A binder for this site on a Cytophagales STAS/SEC14 domain-containing protein must cover exposed aromatic and aliphatic side chains while satisfying the polar groups among them. The binder here is a nanobody, numbered sequentially along its chain. Structures and outcomes alike are computed, so every binding effect is a prediction.

Target: MEYVYKNKFLQVTYDADRKLMINTWLPECKYMTDTDYKAQMMEYAERVEKYRPDVSMADAINFLYTITPEIQDWTNSEFMPRFIGAGVKKQAFLVSKDLFSQVSVEQTMNEEQNIKAFQFRYFKSREEALGWLTNS

Starting nanobody: QVQLQESGGGLVQPGGSLRLSCAASGSGTTFFMEGWYRQPPGKQREWVATIISNGRTEYADSVKGRFAISRDNAKNTVYLQMNDLKPEDTAVYYCNAGSFLKQSWGQGTQVTVSS

A model of the two together, with the target as the first chain:
Amino acid sequence: MEYVYKNKFLQVTYDADRKLMINTWLPECKYMTDTDYKAQMMEYAERVEKYRPDVSMADAINFLYTITPEIQDWTNSEFMPRFIGAGVKKQAFLVSKDLFSQVSVEQTMNEEQNIKAFQFRYFKSREEALGWLTNS
Amino acid sequence: QVQLQESGGGLVQPGGSLRLSCAASGSGTTFFMEGWYRQPPGKQREWVATIISNGRTEYADSVKGRFAISRDNAKNTVYLQMNDLKPEDTAVYYCNAGSFLKQSWGQGTQVTVSS
């Protein structure tokens, strides 16, 4: 495992043996401007395109930056196509317990059966997220 | 905050067609992935079709060649065109949309296929 991008807001590591990329948001990210956020996501997109991981985890436990609807739209239109286009097959979001309760309850029963091109899931446990990413 | 509303369900004869709509309203209506799921009576919710923001589509084997998912970005609406409907397609159909760190579901629309 090696760092492929690192600053005060975001750390990105790549494990070539598992083809696993992990982006970890640091507590300082709560002070990011929208410009800072976009810059981090573009740097991350470049590493995803360079290393082409099979699986990815976003460690968002300390992700305290407030995503406005406009930033969410930007992320979905400007970042996600590059991320998916690089060939990532599974994306785990490791999130706080509070956010997990908001996003996750029904995802577990139906999503794992059928989608082959790209899957994403939310977790409150790093171990469960890694298990899902490394098992089929 | 986004809200998803399905419409277009109903009663149809085998071999018939329906078009479901999923209209997104509110803030944050750009999604990287949208899809349709269904819950047949007495069964678990199952995946039907997905459209990704790059235009790529995927379908469950049971509906390939009969169903088509599409998106109208100007209307913030995803459609599911269902042709050659069969009794086993009877279910409540749900739309789903994925955003960064957020996932949204509609309330569902009933599709009943009966002779």

Initially, CDR1 meets target P69, D73, N76, M80, F118 and F120, CDR2 reaches I84, K116 and A117, and CDR3 lies against F63, I67, Q72, F93 and Y122. Each variant is compared with the working design, the best so far.

## Positions 53 and 58

S53->N/E58->L is predicted to weaken affinity greatly, and no reliable pose emerges. In CDR2, S53 only grazes target N76 and P81, while E58 hydrogen-bonds to the backbone of K116 and A117. Leucine cannot make those bonds, a plausible cost, though neither mutation is tested alone.

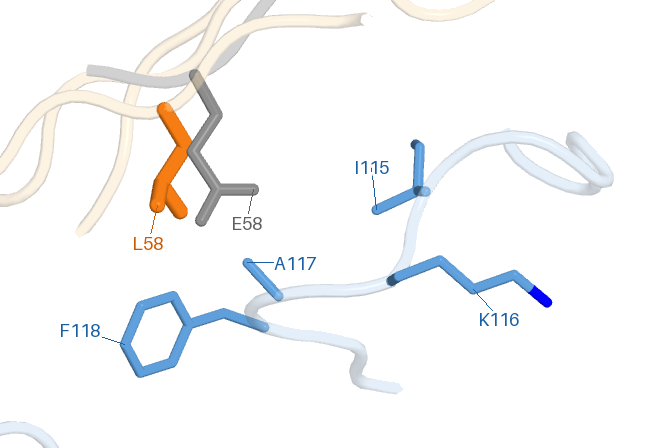
E58->L near target K116 and A117, with the old side chain gray, the new one orange and target residues blue. The close-ups each come from a single predicted structure, whose polar contacts are dashed; the text goes by what most predictions agree on, which may be fewer bonds.

## Positions 28 and 100

The G28->T/F100->L variant binds much more weakly in the model, with no dependable placement. G28 in CDR1 skims target P69 and D73; F100 in CDR3 rests against F63, I67, T75 and F93. Either the added bulk or the missing ring could be responsible.

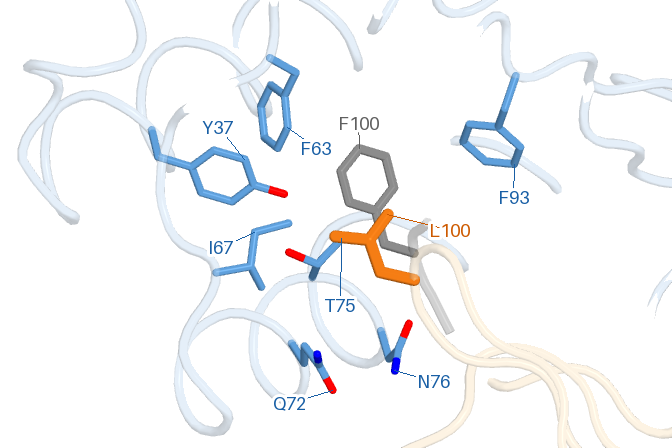
F100->L beside target F63, I67, T75 and F93.

## Position 53

S53->V is expected to leave the binder better able to bind. Valine packs against target P81, which serine hardly reached, and a nonpolar side chain probably suits the proline ring. Binder T30 also gains contact with S77, and M33 with I115. The working design now carries V53.

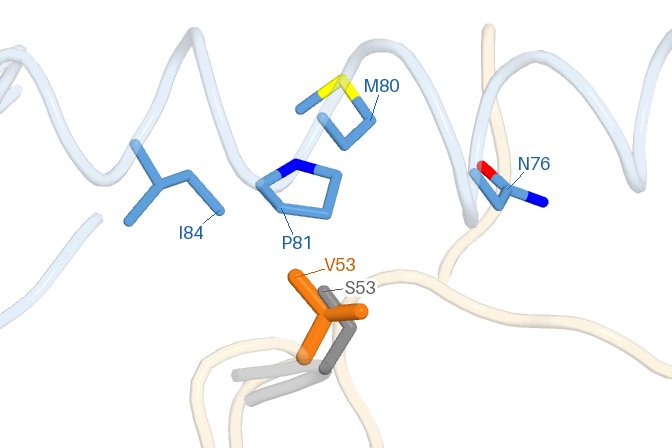
S53->V near target M80, P81 and I84.

## Position 28

G28->K is a large predicted loss for binding. Lysine might seem a natural partner for nearby target D73, yet no credible complex forms. The loop may need glycine's small size or backbone freedom.

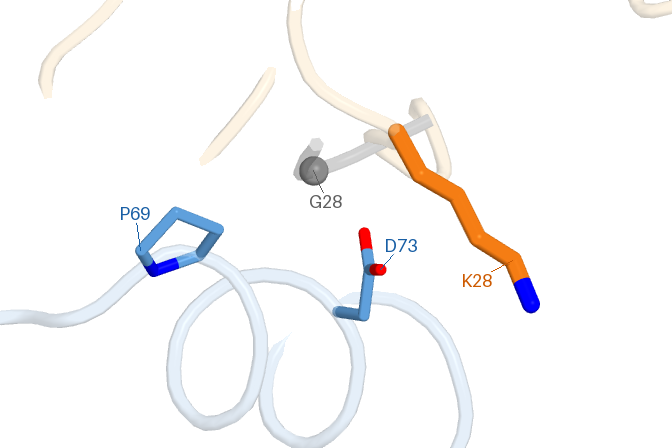
G28->K near target P69 and D73.

## Position 32

For F32->Y, the computed effect is strongly unfavorable. In CDR1, F32 lies against target M80, F118 and F120; tyrosine loses F120. Hydrogen bonds from binder T29 to D73 and from E58 to K116 also disappear, as does R56's contact with A117. The hydroxyl seems poorly accommodated in this hydrophobic patch.

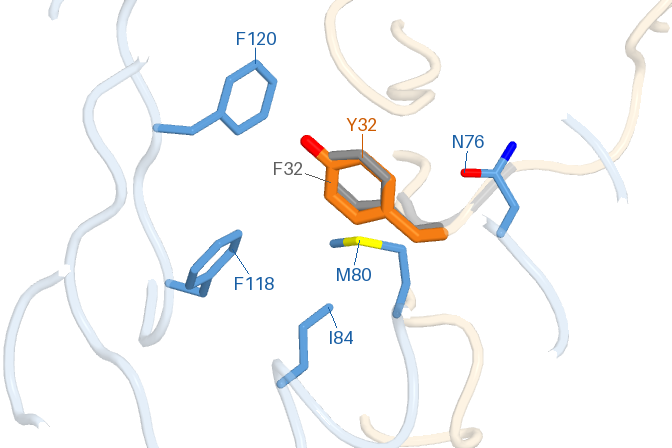
F32->Y among target M80, F118 and F120.

## Positions 99 and 100

S99->L/F100->V sharply lowers predicted affinity. Leucine still touches target Q72 but cannot reproduce serine's hydrogen bonds to Q72 and N76. Valine keeps I67 and T75 but loses F63, F93 and the backbone bond to Q72. CDR3 thus gives up both polar and nonpolar contacts.

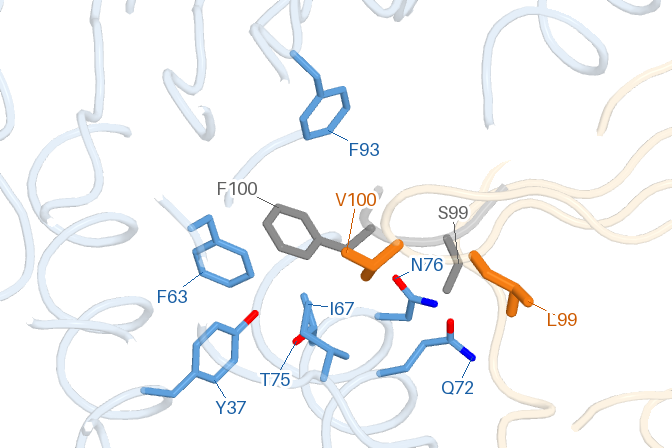
F100->V, from S99->L/F100->V, near target I67, Q72 and T75.

## Position 32

The F32->G variant is modeled to bind far more weakly, and its position on the target is uncertain. Removing the ring that covers target M80, F118 and F120 presumably takes away a hydrophobic anchor.

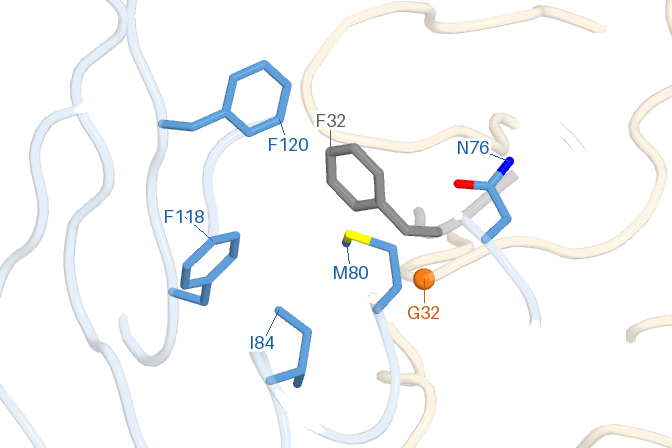
F32->G beside target M80, F118 and F120.

## Position 100

F100->V alone is expected to leave the binder less able to bind. Valine retains the backbone bond to target Q72 and touches T75, but misses F63, I67 and F93, perhaps underfilling the site. The setback is milder than with S99->L included, suggesting that leucine carried its own cost.

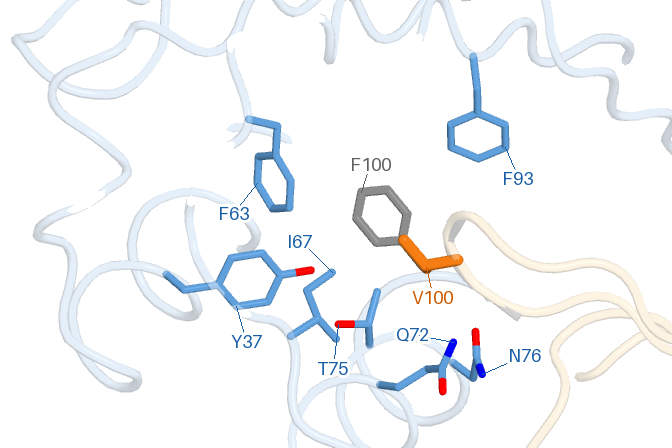
F100->V near target F63, I67, T75 and F93.

## Positions 28 and 30

G28->T/T30->S is a predicted loss for binding. T28 gains a hydrogen bond to target D73. S30 keeps its backbone bonds to D73 and N76 but loses threonine's side-chain bond to D73 and its packing on N76 and S77. The new bond evidently does not compensate, although the mutations' separate effects are unresolved.

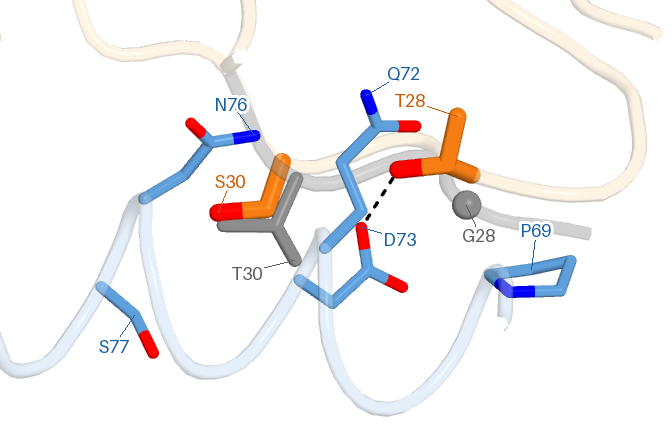
T30->S, from G28->T/T30->S, near target D73, N76 and S77.

## Position 52

The computed effect of I52->L is favorable. This CDR2 side chain trades target I84 for F118, and neighboring V53 gains contact with M80. Moving the branch point outward probably improves the fit at unchanged size. L52 joins V53 in the working design.

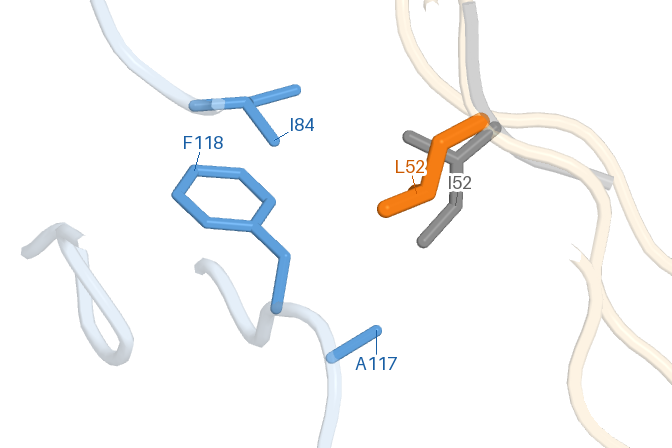
I52->L near target I84 and F118.

## Position 101

L101->Y weakens predicted affinity. Tyrosine keeps leucine's contacts with target F63 and F93, adds A60 and I67, and makes a backbone bond to Y122. However, binder S99 loses its bond to N76, so the larger ring may displace CDR3.

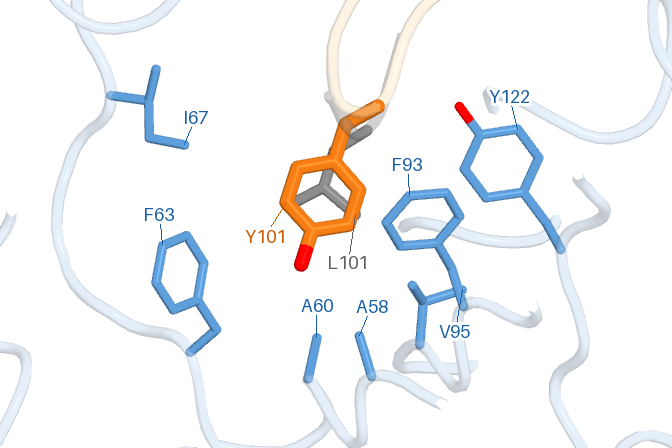
L101->Y among target A60, F63, I67, F93 and Y122.

## Position 99

All told, the S99->R variant is predicted to bind more weakly. Arginine merely brushes target Q72 and N76, to which serine hydrogen-bonds. Binder M33 and E58 also lose I115, and E58 its bond to K116. A short polar side chain appears to fit better.

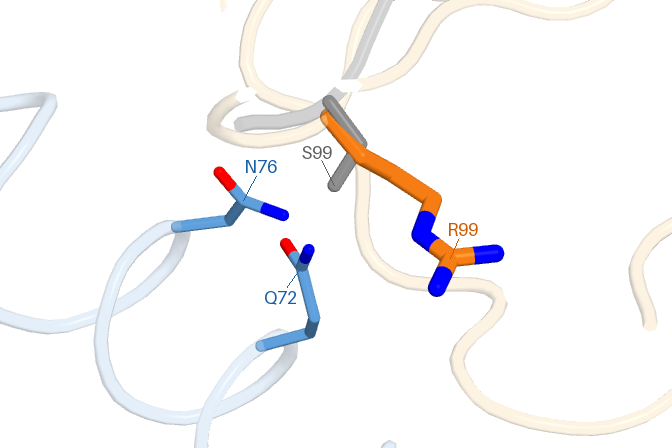
S99->R beside target Q72 and N76.

## Position 31

F31->L is expected to leave the binder much less able to bind, and yields no trustworthy pose. F31 scarcely meets target N76, so direct contacts do not explain this. The ring may support the shape of CDR1.

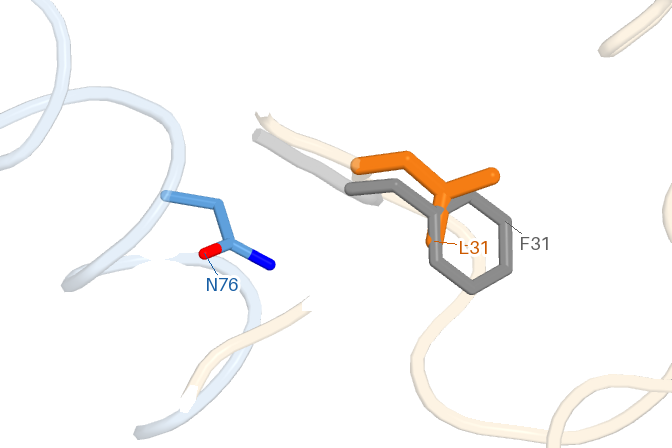
F31->L near target N76.

## Position 31

F31->T is a large modeled loss for binding. Threonine also only grazes target N76, but binder M33 loses I115 and S99 loses its bond to N76. These indirect changes fit a structural role for the ring.

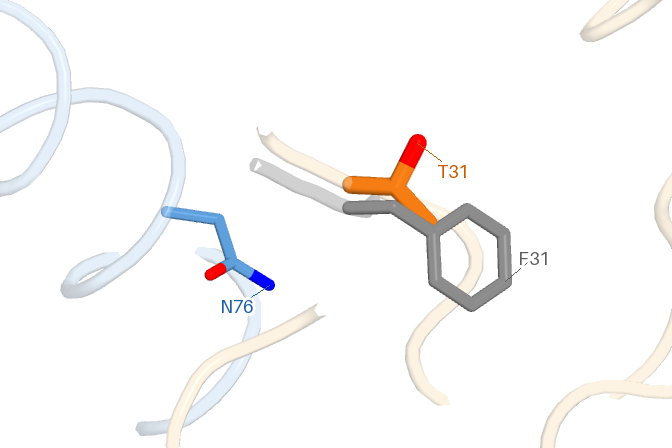
F31->T near target N76.

## Position 29

For T29->N, the predicted effect is unfavorable. The backbone bond from CDR1 to target D73 survives, and binder F32 gains I84, but the bond from S99 to N76 is lost. Local contacts offer no clear cause.

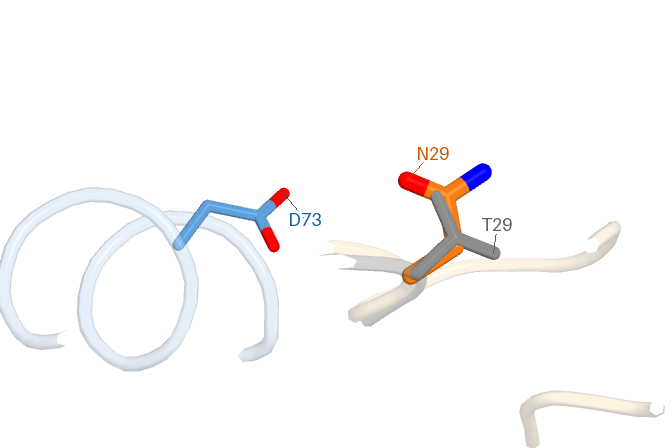
T29->N beside target D73.

## Position 28

G28->Y lowers computed affinity. Tyrosine packs against target P69 and Q72, where glycine offered almost nothing, but binder S99 loses its hydrogen bonds to Q72 and N76. Once more, a side chain here seems to disturb more than it supplies.

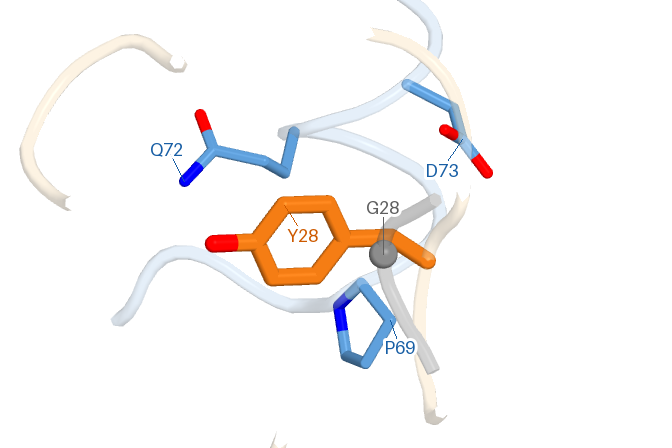
G28->Y near target P69, Q72 and D73.

## Positions 98 and 100

The G98->A/F100->I variant is predicted to bind more strongly. Alanine's methyl packs on target F120, which glycine hardly touched. Isoleucine keeps the backbone bond to Q72 and exchanges F63, I67 and F93 for T75. These contacts resemble valine's, so they alone do not explain the gain, and neither mutation can be credited separately. Both are retained.

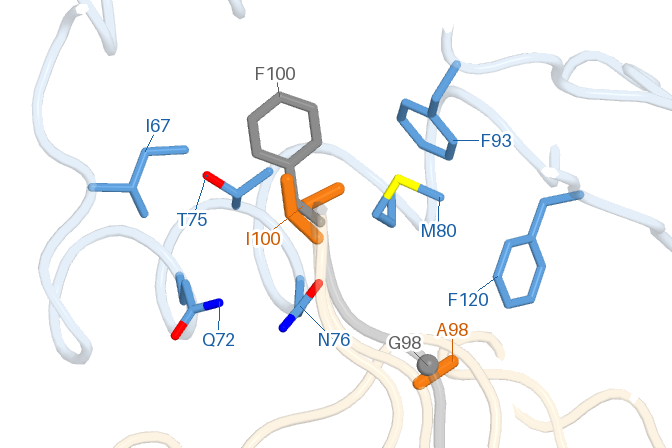
F100->I, from G98->A/F100->I, with target Q72, T75, F93 and F120.

## The resulting design

The best design carries I52->L/S53->V/G98->A/F100->I. Its modeled interface is confident, and its predicted binding is far better than at the start.

Final nanobody: QVQLQESGGGLVQPGGSLRLSCAASGSGTTFFMEGWYRQPPGKQREWVATILVNGRTEYADSVKGRFAISRDNAKNTVYLQMNDLKPEDTAVYYCNAASILKQSWGQGTQVTVSS

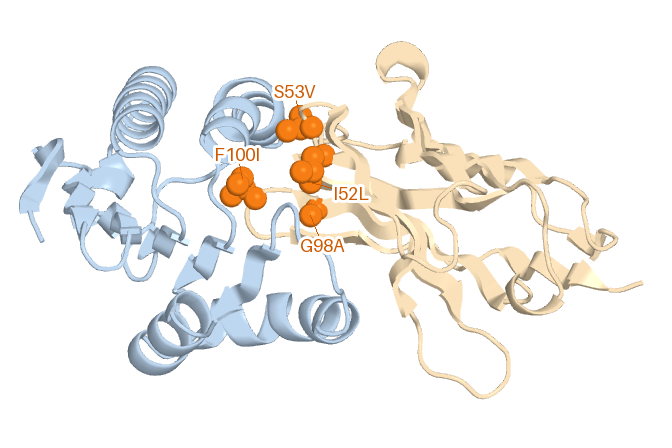
The final complex, with the target pale blue, the binder pale orange and the changed side chains as orange spheres.

The predictions favor close nonpolar coverage of target M80, P81, F118 and F120, using phenylalanine at binder position 32 and aliphatic side chains at 52 and 53, alongside M33. Alanine at 98 and isoleucine at 100 are favored as a pair, so a ring at 100 is not essential.

Around this patch, the models favor keeping the hydrogen bonds: T29 and T30 to target D73, T30 and a short polar S99 to N76, E58 to the K116 and A117 backbone, and the CDR3 backbone to Q72 and Y122. They also favor retaining G28 and F31, despite their minimal contact. They disfavor adding a hydroxyl or removing the ring at 32, and adding bulk at 28, 99 or 101, where a larger side chain tends to cost hydrogen bonds.